Researcher: What surface does this nanobody cover on its target, a HicB family protein from Escherichia coli?

Modeller: A patch where a helix runs beside strands and their connecting loops. All structures and binding effects here are computed, and would need experiments to confirm them.

Researcher: The target sequence is MMKTRLLISQASNIITIKGQPAAVTFEADINAFRGKFLNVNGYCDFVATSIEALYREGESALDEWMADCEEDGIALFVKKSKNA

The starting nanobody is QVQLQESGGGLVAAGGSLRLSCAASGNISSIKNVGWYRQAPGKERELVASITSLGSEIYADSVKGRFTISRDNAKNTVYLAMASLKPEDTAVYYCAANVRTYISVPIFGEGYYAYWGQGTQVTVSS

Numbering is sequential along each chain, with no antibody scheme. Suppose someone swaps in S56G, Y102I and V105I. Is that an upgrade for binding?

Modeller: No, it is predicted to be a wash. The starting design has no reliable docked position. In the variant, CDR3's Ile102 rests against the target's Trp65, Asp68 and Cys69, while Gly56 in CDR2 and Ile105 in CDR3 only graze the target. The start remains our baseline, the best design so far.

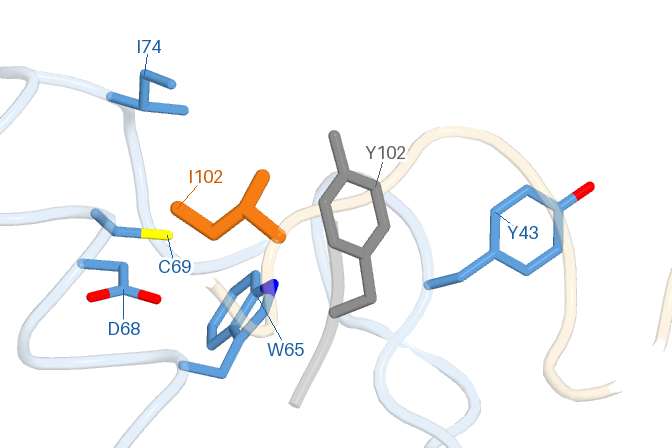
Y102I with the target's Trp65, Asp68 and Cys69, showing the old side chain in gray, the new in orange and target residues in blue. These views use one predicted model apiece and draw its polar contacts as dashes; the text follows the consensus of the predictions, so the two can differ.

Researcher: I claim that S56T with T101L would impair recognition of the target. True?

Modeller: Not true; predicted recognition improves. The binder now settles into a pose, with Thr56 hydrogen-bonding to the target's Glu57 and the backbone of CDR3's Leu101 to its Asp68. Either substitution could be responsible, and both carry forward.

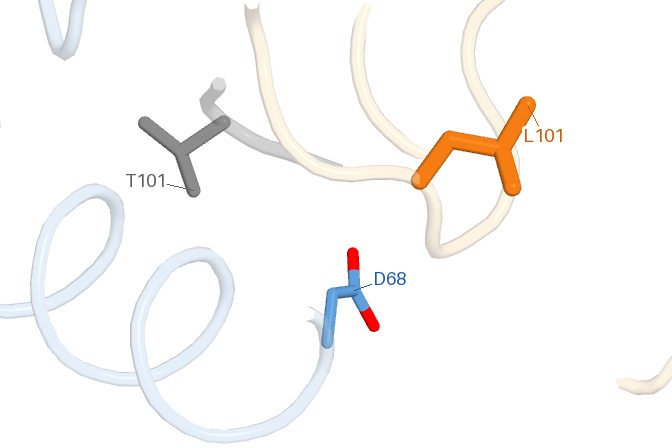
T101L with the target's Asp68, the old binder laid onto the new pose.

Researcher: Does a variant with N33W, T52S and V105F bind more or less avidly than the baseline?

Modeller: More avidly, by prediction. In CDR1, Asn33 has no lasting contact, whereas Trp33 reaches the target's Val47, plausibly burying nonpolar surface. In CDR2, Ser52 keeps threonine's hydrogen bond to the target's Glu57, and position 105 still only brushes its Tyr43. All three join the baseline.

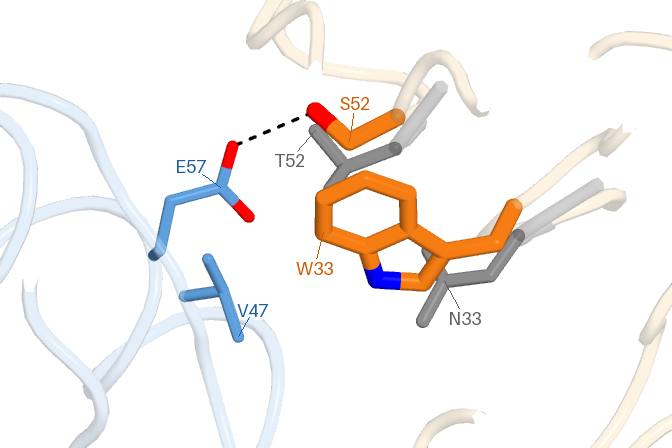
T52S and N33W with the target's Val47 and Glu57.

Researcher: Verdict on I58L with P106M?

Modeller: Detrimental, as modelled. In the baseline, CDR2's Ile58 lies against the target's Ile30 and Val47, and CDR3's Pro106 against its Tyr43. The variant cannot be placed reliably. Leucine's different branching may fit poorly, or losing proline may loosen the loop. Neither stays.

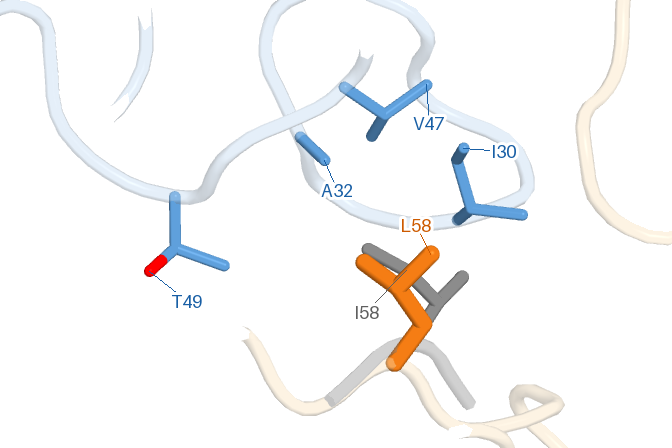
I58L with the target's Ile30, Ala32, Val47 and Thr49.

Researcher: Is T56S with I103F and F105L worth synthesizing for tighter binding?

Modeller: No, it is expected to bind worse. Ser56 still bonds to the target's Glu57 but, lacking threonine's methyl, loses its Ala48. In CDR3, Ile103 has a backbone hydrogen bond with the target's Tyr43, which Phe103 merely skims. Position 105 stays marginal. Either loss could matter, and the baseline stands.

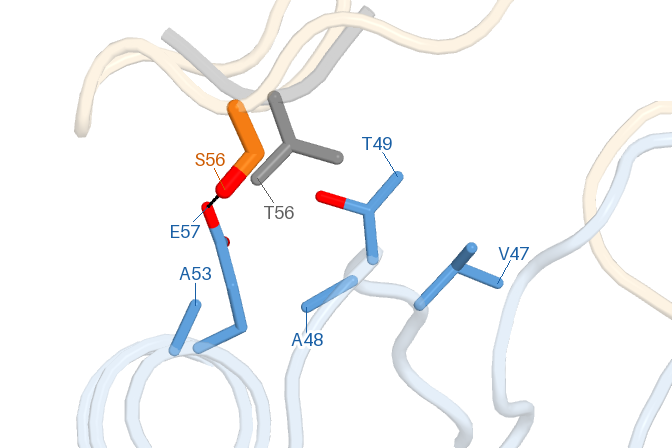
T56S with the target's Val47, Ala48 and Glu57.

Researcher: Would swapping in K32T, Y59F and Y102R be an upgrade?

Modeller: No, predicted binding hardly moves, so the baseline stays. CDR1's Lys32 touches the target's Glu64, which Thr32 does not, and the binder's Arg100 loses a salt bridge to the target's Asp72. Positions 59 and 102 make only glancing contacts before and after. The lost interactions appear dispensable in this pose.

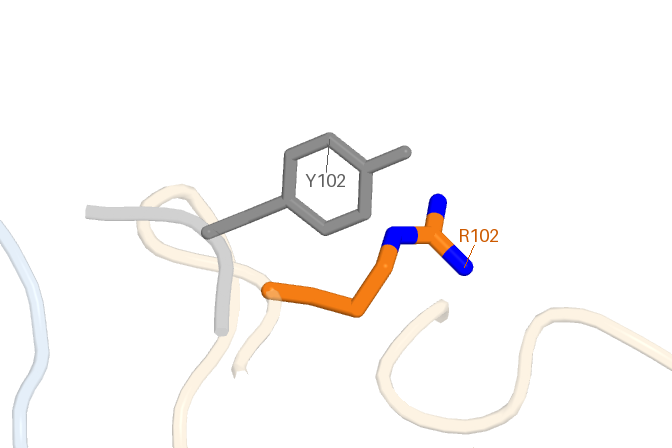
Y102R, with no target residue near enough to be drawn.

Researcher: W33Y, R100S and P106H together would impair recognition. True?

Modeller: True, predicted recognition suffers. CDR3's Arg100 forms salt bridges with the target's Asp68 and Asp72; Ser100 hydrogen-bonds to Asp68 but has no charge to offer. Tyr33 gains hydrogen bonds to the target's Glu57 and Val47 backbone, yet the pose shifts, His106 loses contact, and the binder's Ile107 leaves the target's Asp45 and Val47. The new bonds apparently cannot compensate, and the set is dropped.

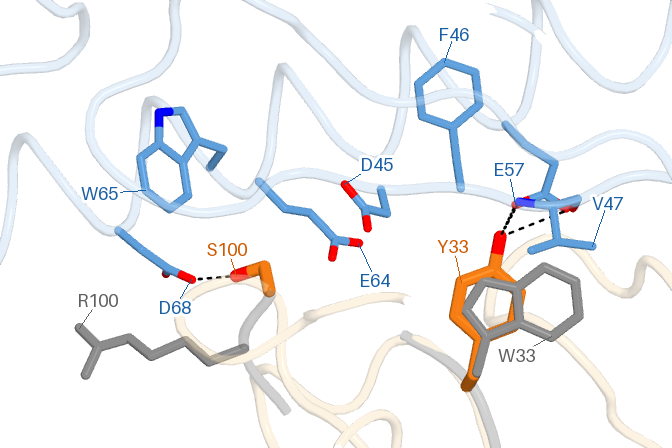
R100S and W33Y with the target's Val47, Glu57 and Asp68, the old binder laid onto the new pose.

Researcher: With T56V and V99L, is binding more or less avid?

Modeller: More avid in the prediction, so both are kept. Valine resembles threonine without the hydroxyl: Val56 gives up the hydrogen bond and rests against the target's Ala48 and Glu57, suggesting that nonpolar fit counts here. CDR3's Leu99 just reaches the target's Glu64, where valine had no contact. The binder's Arg100 and Leu101 also engage Glu64, while contacts with the target's Asp72, Tyr43 and Asp45 are lost.

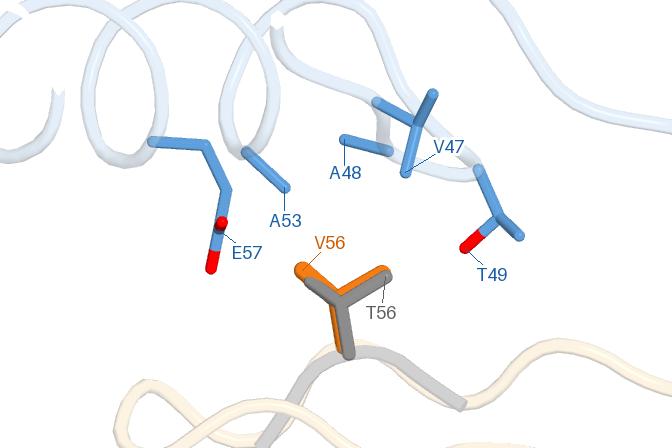
T56V with the target's Val47, Ala48 and Glu57.

Researcher: Your verdict on L101N with Y102H?

Modeller: Strongly detrimental in the model, and discarded. In the current baseline, Leu101 lies along the target's helix at Glu57, Ser60 and Ala61. Tyr102 now nestles among the target's Cys44, Ala61 and Trp65, hydrogen-bonding to its Glu64 and Asp68. Asn101 manages only a backbone bond to Asp68, and His102 scarcely meets the target. The binder's Ile103 also loses its backbone pairing with the target's Asp45. These smaller, polar replacements seem unable to seat the loop.

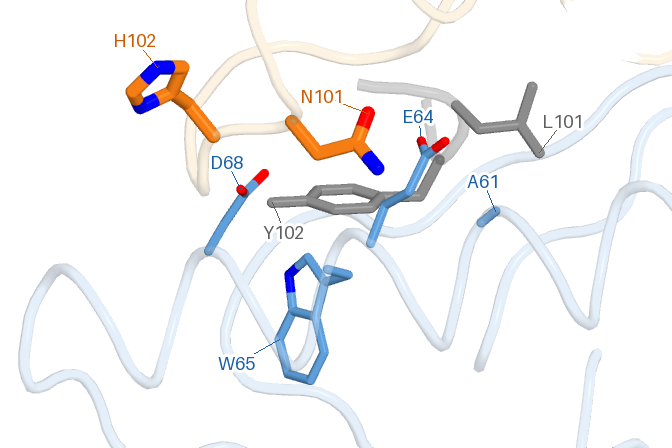
Y102H and L101N with the target's Ala61, Glu64, Trp65 and Asp68, the old binder laid onto the new pose.

Researcher: Should I make L54K with L99Y if I want tighter binding?

Modeller: No, it is predicted to bind far worse, with no dependable pose. CDR2's Leu54 leans on the target's Glu57, so lysine might seem complementary, but the target's Arg56 is also near. Tyrosine could instead crowd position 99, where leucine hardly touches the target. Both leucines stay.

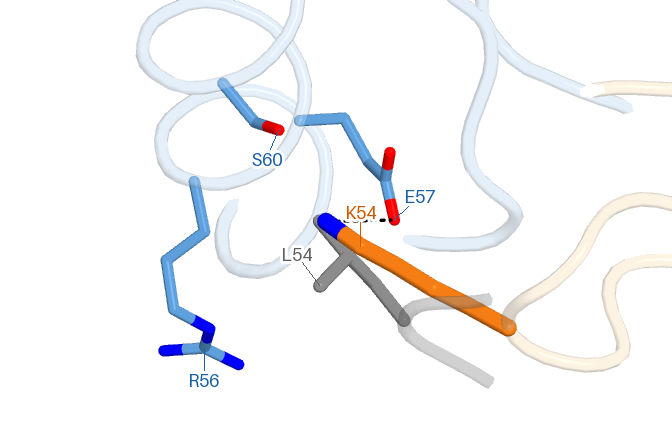
L54K with the target's Arg56, Glu57 and Ser60.

Researcher: Suppose L54R and I107V go in. An upgrade?

Modeller: No, a large predicted downgrade, again without a credible pose. A positive charge again replaces Leu54 at the target's Glu57, while valine shortens CDR3's Ile107, which sits against the target's Glu27 and Arg34. This step cannot separate the two effects, and neither substitution is kept.

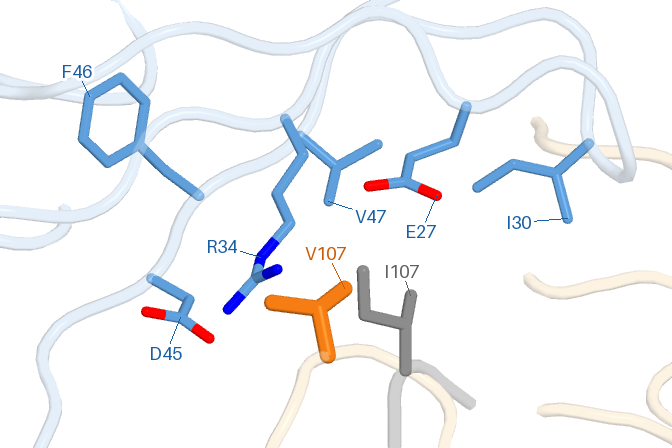
I107V with the target's Glu27, Ile30, Arg34 and Val47.

Researcher: I propose that L101Y with Y102R impairs recognition. True?

Modeller: True, and severely, according to the prediction. Tyr101 contacts the target's Ala61 and Trp65 but loses leucine's backbone bond to Glu64. Arg102 trades tyrosine's snug site for a salt bridge to the target's Asp72, and the binder's Ile103 separates from the target's Asp45. Y102R appeared in a neutral step earlier, when the tyrosine had little contact to lose. The baseline holds.

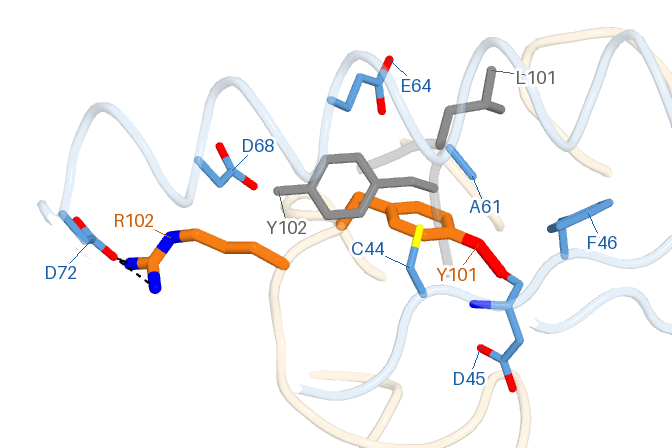
Y102R and L101Y with the target's Ala61, Glu64, Asp68 and Asp72, the old binder laid onto the new pose.

Researcher: Does I58F with Y102I bind more or less avidly?

Modeller: Far less avidly, the model predicts, and no convincing pose emerges. Phenylalanine may be too bulky for Ile58's place at the target's Ile30 and Val47. Isoleucine at 102 lacks both tyrosine's ring and a hydroxyl to offer the target's Asp68. Both are set aside.

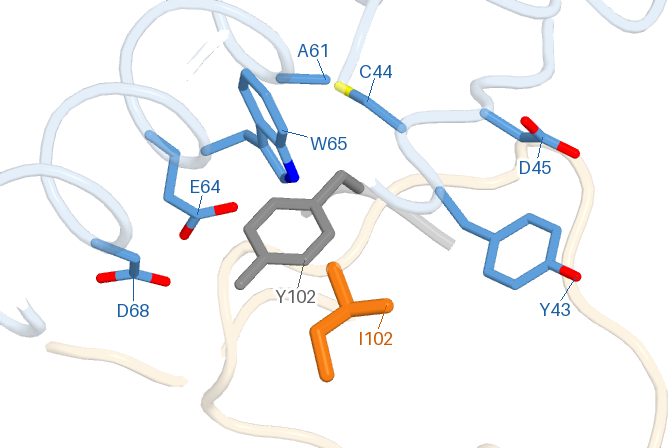
Y102I with the target's Cys44, Glu64, Trp65 and Asp68, the variant laid onto the baseline's pose.

Researcher: What is the verdict on I28V, Y59N and Y112W?

Modeller: Beneficial, as predicted, and all carry forward. Positions 28 in CDR1 and 112 in CDR3 have no steady contact either way, and CDR2's Asn59, like the tyrosine, only brushes the loop around the target's Ile30. The binder's framework Asp61 gains a backbone hydrogen bond with the target's Asp29, perhaps allowed by the smaller residue at 59, while a few CDR3 contacts lapse. The contacts explain this gain only loosely.

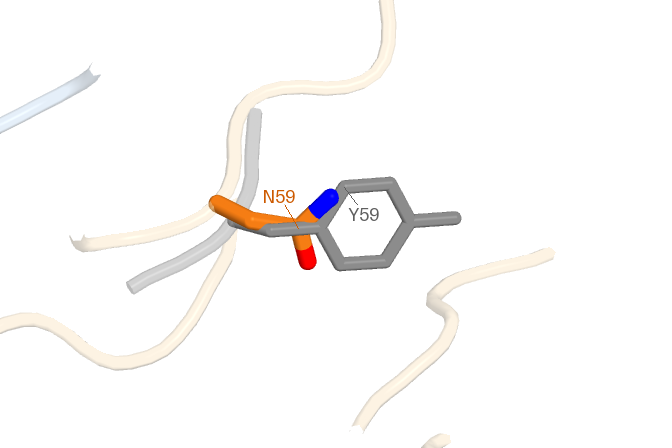
Y59N, with no target residue close enough to appear.

Researcher: Is S52F with R100Y and L101I worth making?

Modeller: No, expected binding is much worse and the pose becomes uncertain. Phenylalanine cannot make Ser52's hydrogen bond to the target's Glu57, nor tyrosine Arg100's salt bridge to its Asp68. Isoleucine's branching could also disturb Leu101's fit at the target's Ser60 and Glu64. None is adopted.

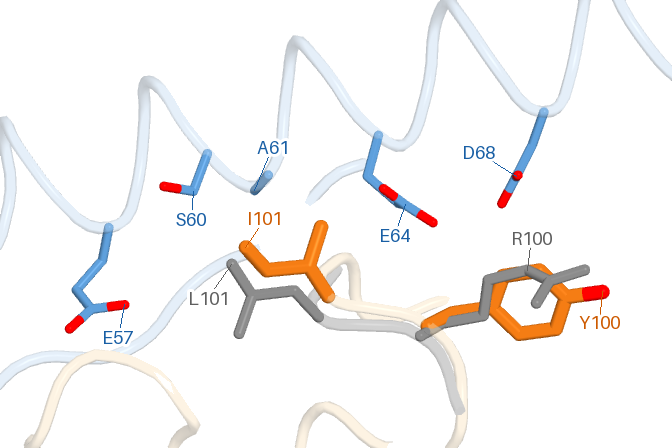
L101I and R100Y with the target's Ser60, Glu64 and Asp68.

Researcher: Would V56T, I58V and F105I amount to an upgrade?

Modeller: No, a predicted downgrade, leaving the baseline unchanged. Thr56 regains its hydrogen bond to the target's Glu57, but the shorter Val58 only grazes the target's Ile30 and Val47, which isoleucine meets firmly. Position 105 remains peripheral. The binder's Arg100 also loses its salt bridge to the target's Asp68, so the restored bond seemingly fails to offset a looser fit.

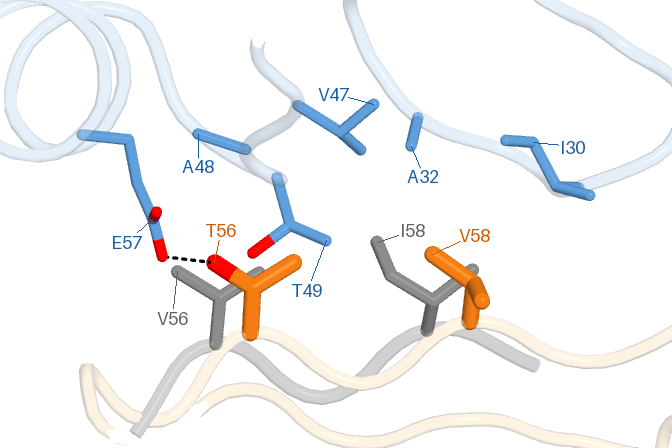
V56T and I58V with the target's Ile30, Val47, Ala48 and Glu57.

Researcher: S52D with I107F would impair recognition. True?

Modeller: Not true; modelled recognition improves, and both are kept. Ile107 touches the target's Arg34 and Asp45, whereas the broader Phe107 spans its Glu27, Ile30, Arg34 and Val47. Asp52 replaces serine's hydrogen bond with a negative charge beside the target's Glu57, normally unfavorable. The ring is the likelier source of the gain, though it is never tested alone.

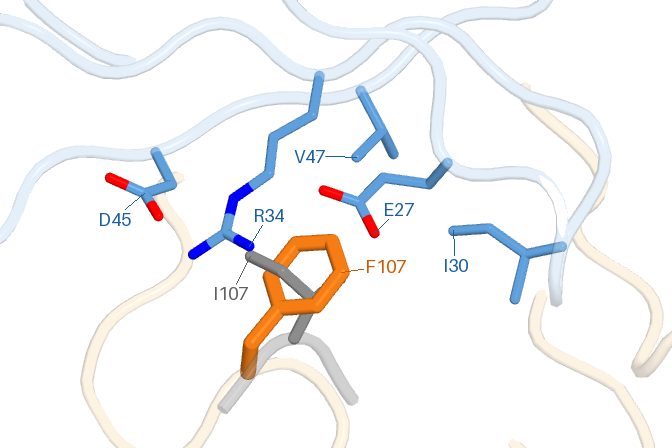
I107F with the target's Glu27, Ile30, Arg34 and Val47.

Researcher: Do N59Y, L101T and F105V give more or less avid binding?

Modeller: Much less avid, by prediction, so none stays. Thr101 keeps leucine's contacts and even adds a hydrogen bond to the target's Glu64, while position 59 remains marginal. However, Phe105 now rests on the target's Tyr43, which valine scarcely reaches, and the binder's Ile103 loses the target's Phe46. These modest changes do not fully explain so large a drop.

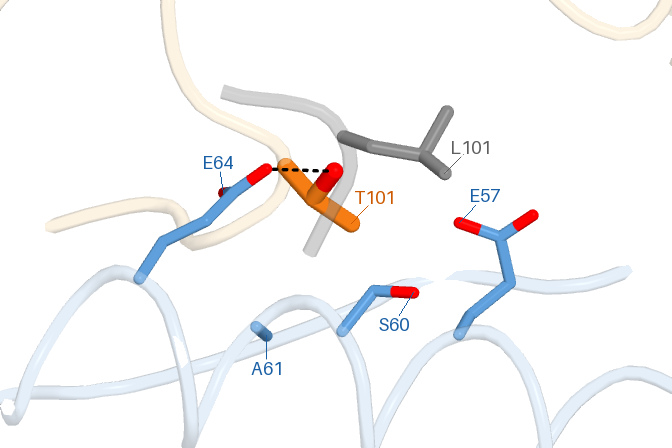
L101T with the target's Ser60, Ala61 and Glu64, the old binder laid onto the new pose.

Researcher: Verdict on I58W, Y102E and S104T?

Modeller: Highly detrimental in the prediction. The binder adopts a different pose, with none of the three in steady contact. Tryptophan probably overfills Ile58's site, and Glu102 would bring negative charge to tyrosine's place beside the target's Glu64 and Asp68. CDR3's Ser104 has only a faint contact with the target's Tyr43 to lose. The baseline stays.

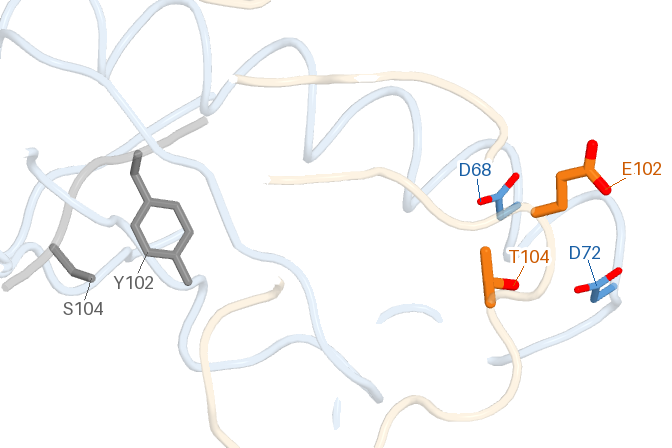
Y102E and S104T with the target's Asp68 and Asp72, the old binder laid onto the new pose.

Researcher: Which design is best overall?

Modeller: The baseline reached with S52D and I107F, which has a confidently modelled interface and far better predicted binding than the start.

Its sequence is QVQLQESGGGLVAAGGSLRLSCAASGNVSSIKWVGWYRQAPGKERELVASIDSLGVEINADSVKGRFTISRDNAKNTVYLAMASLKPEDTAVYYCAANLRLYISFPFFGEGWYAYWGQGTQVTVSS

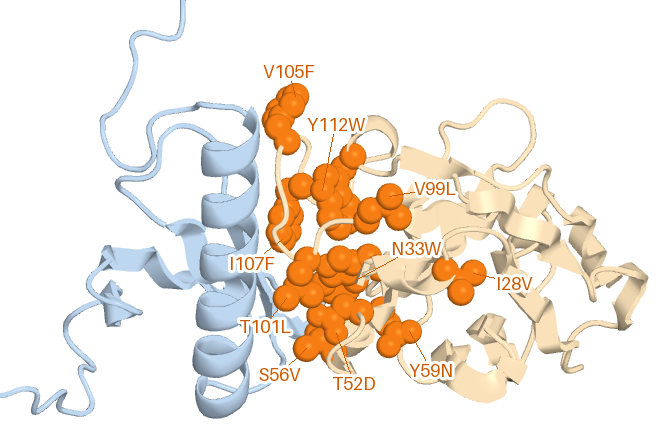
The final complex, with the target pale blue, the binder pale orange and side chains that differ from the start as orange spheres.

Researcher: So what does this target want from a binder?

Modeller: The predictions favor nonpolar cover over the target's Ile30, Val47 and Ala48, supplied by the binder's Trp33, Val56, Ile58, Phe107 and Phe108. Shape seems to matter, since every variant replacing Ile58 fares worse, whether the substitute is smaller, larger or differently branched.

Along the target's acidic helix, they favor a positive Arg100 for its Asp68, with Lys32 pairing with its Glu64, and leucines at binder positions 54 and 101. Binder position 102 suits tyrosine, which combines a ring for packing with hydrogen bonding. Beside it, Ile103 pairs backbones with the target's Asp45, and Phe105 covers the target's Tyr43.

They argue against positive charge at binder position 54, bulk at 52, replacing Leu101 or the seated Tyr102, and trading close packing for an extra polar bond. Because substitutions always come in groups here, each preference is an inference.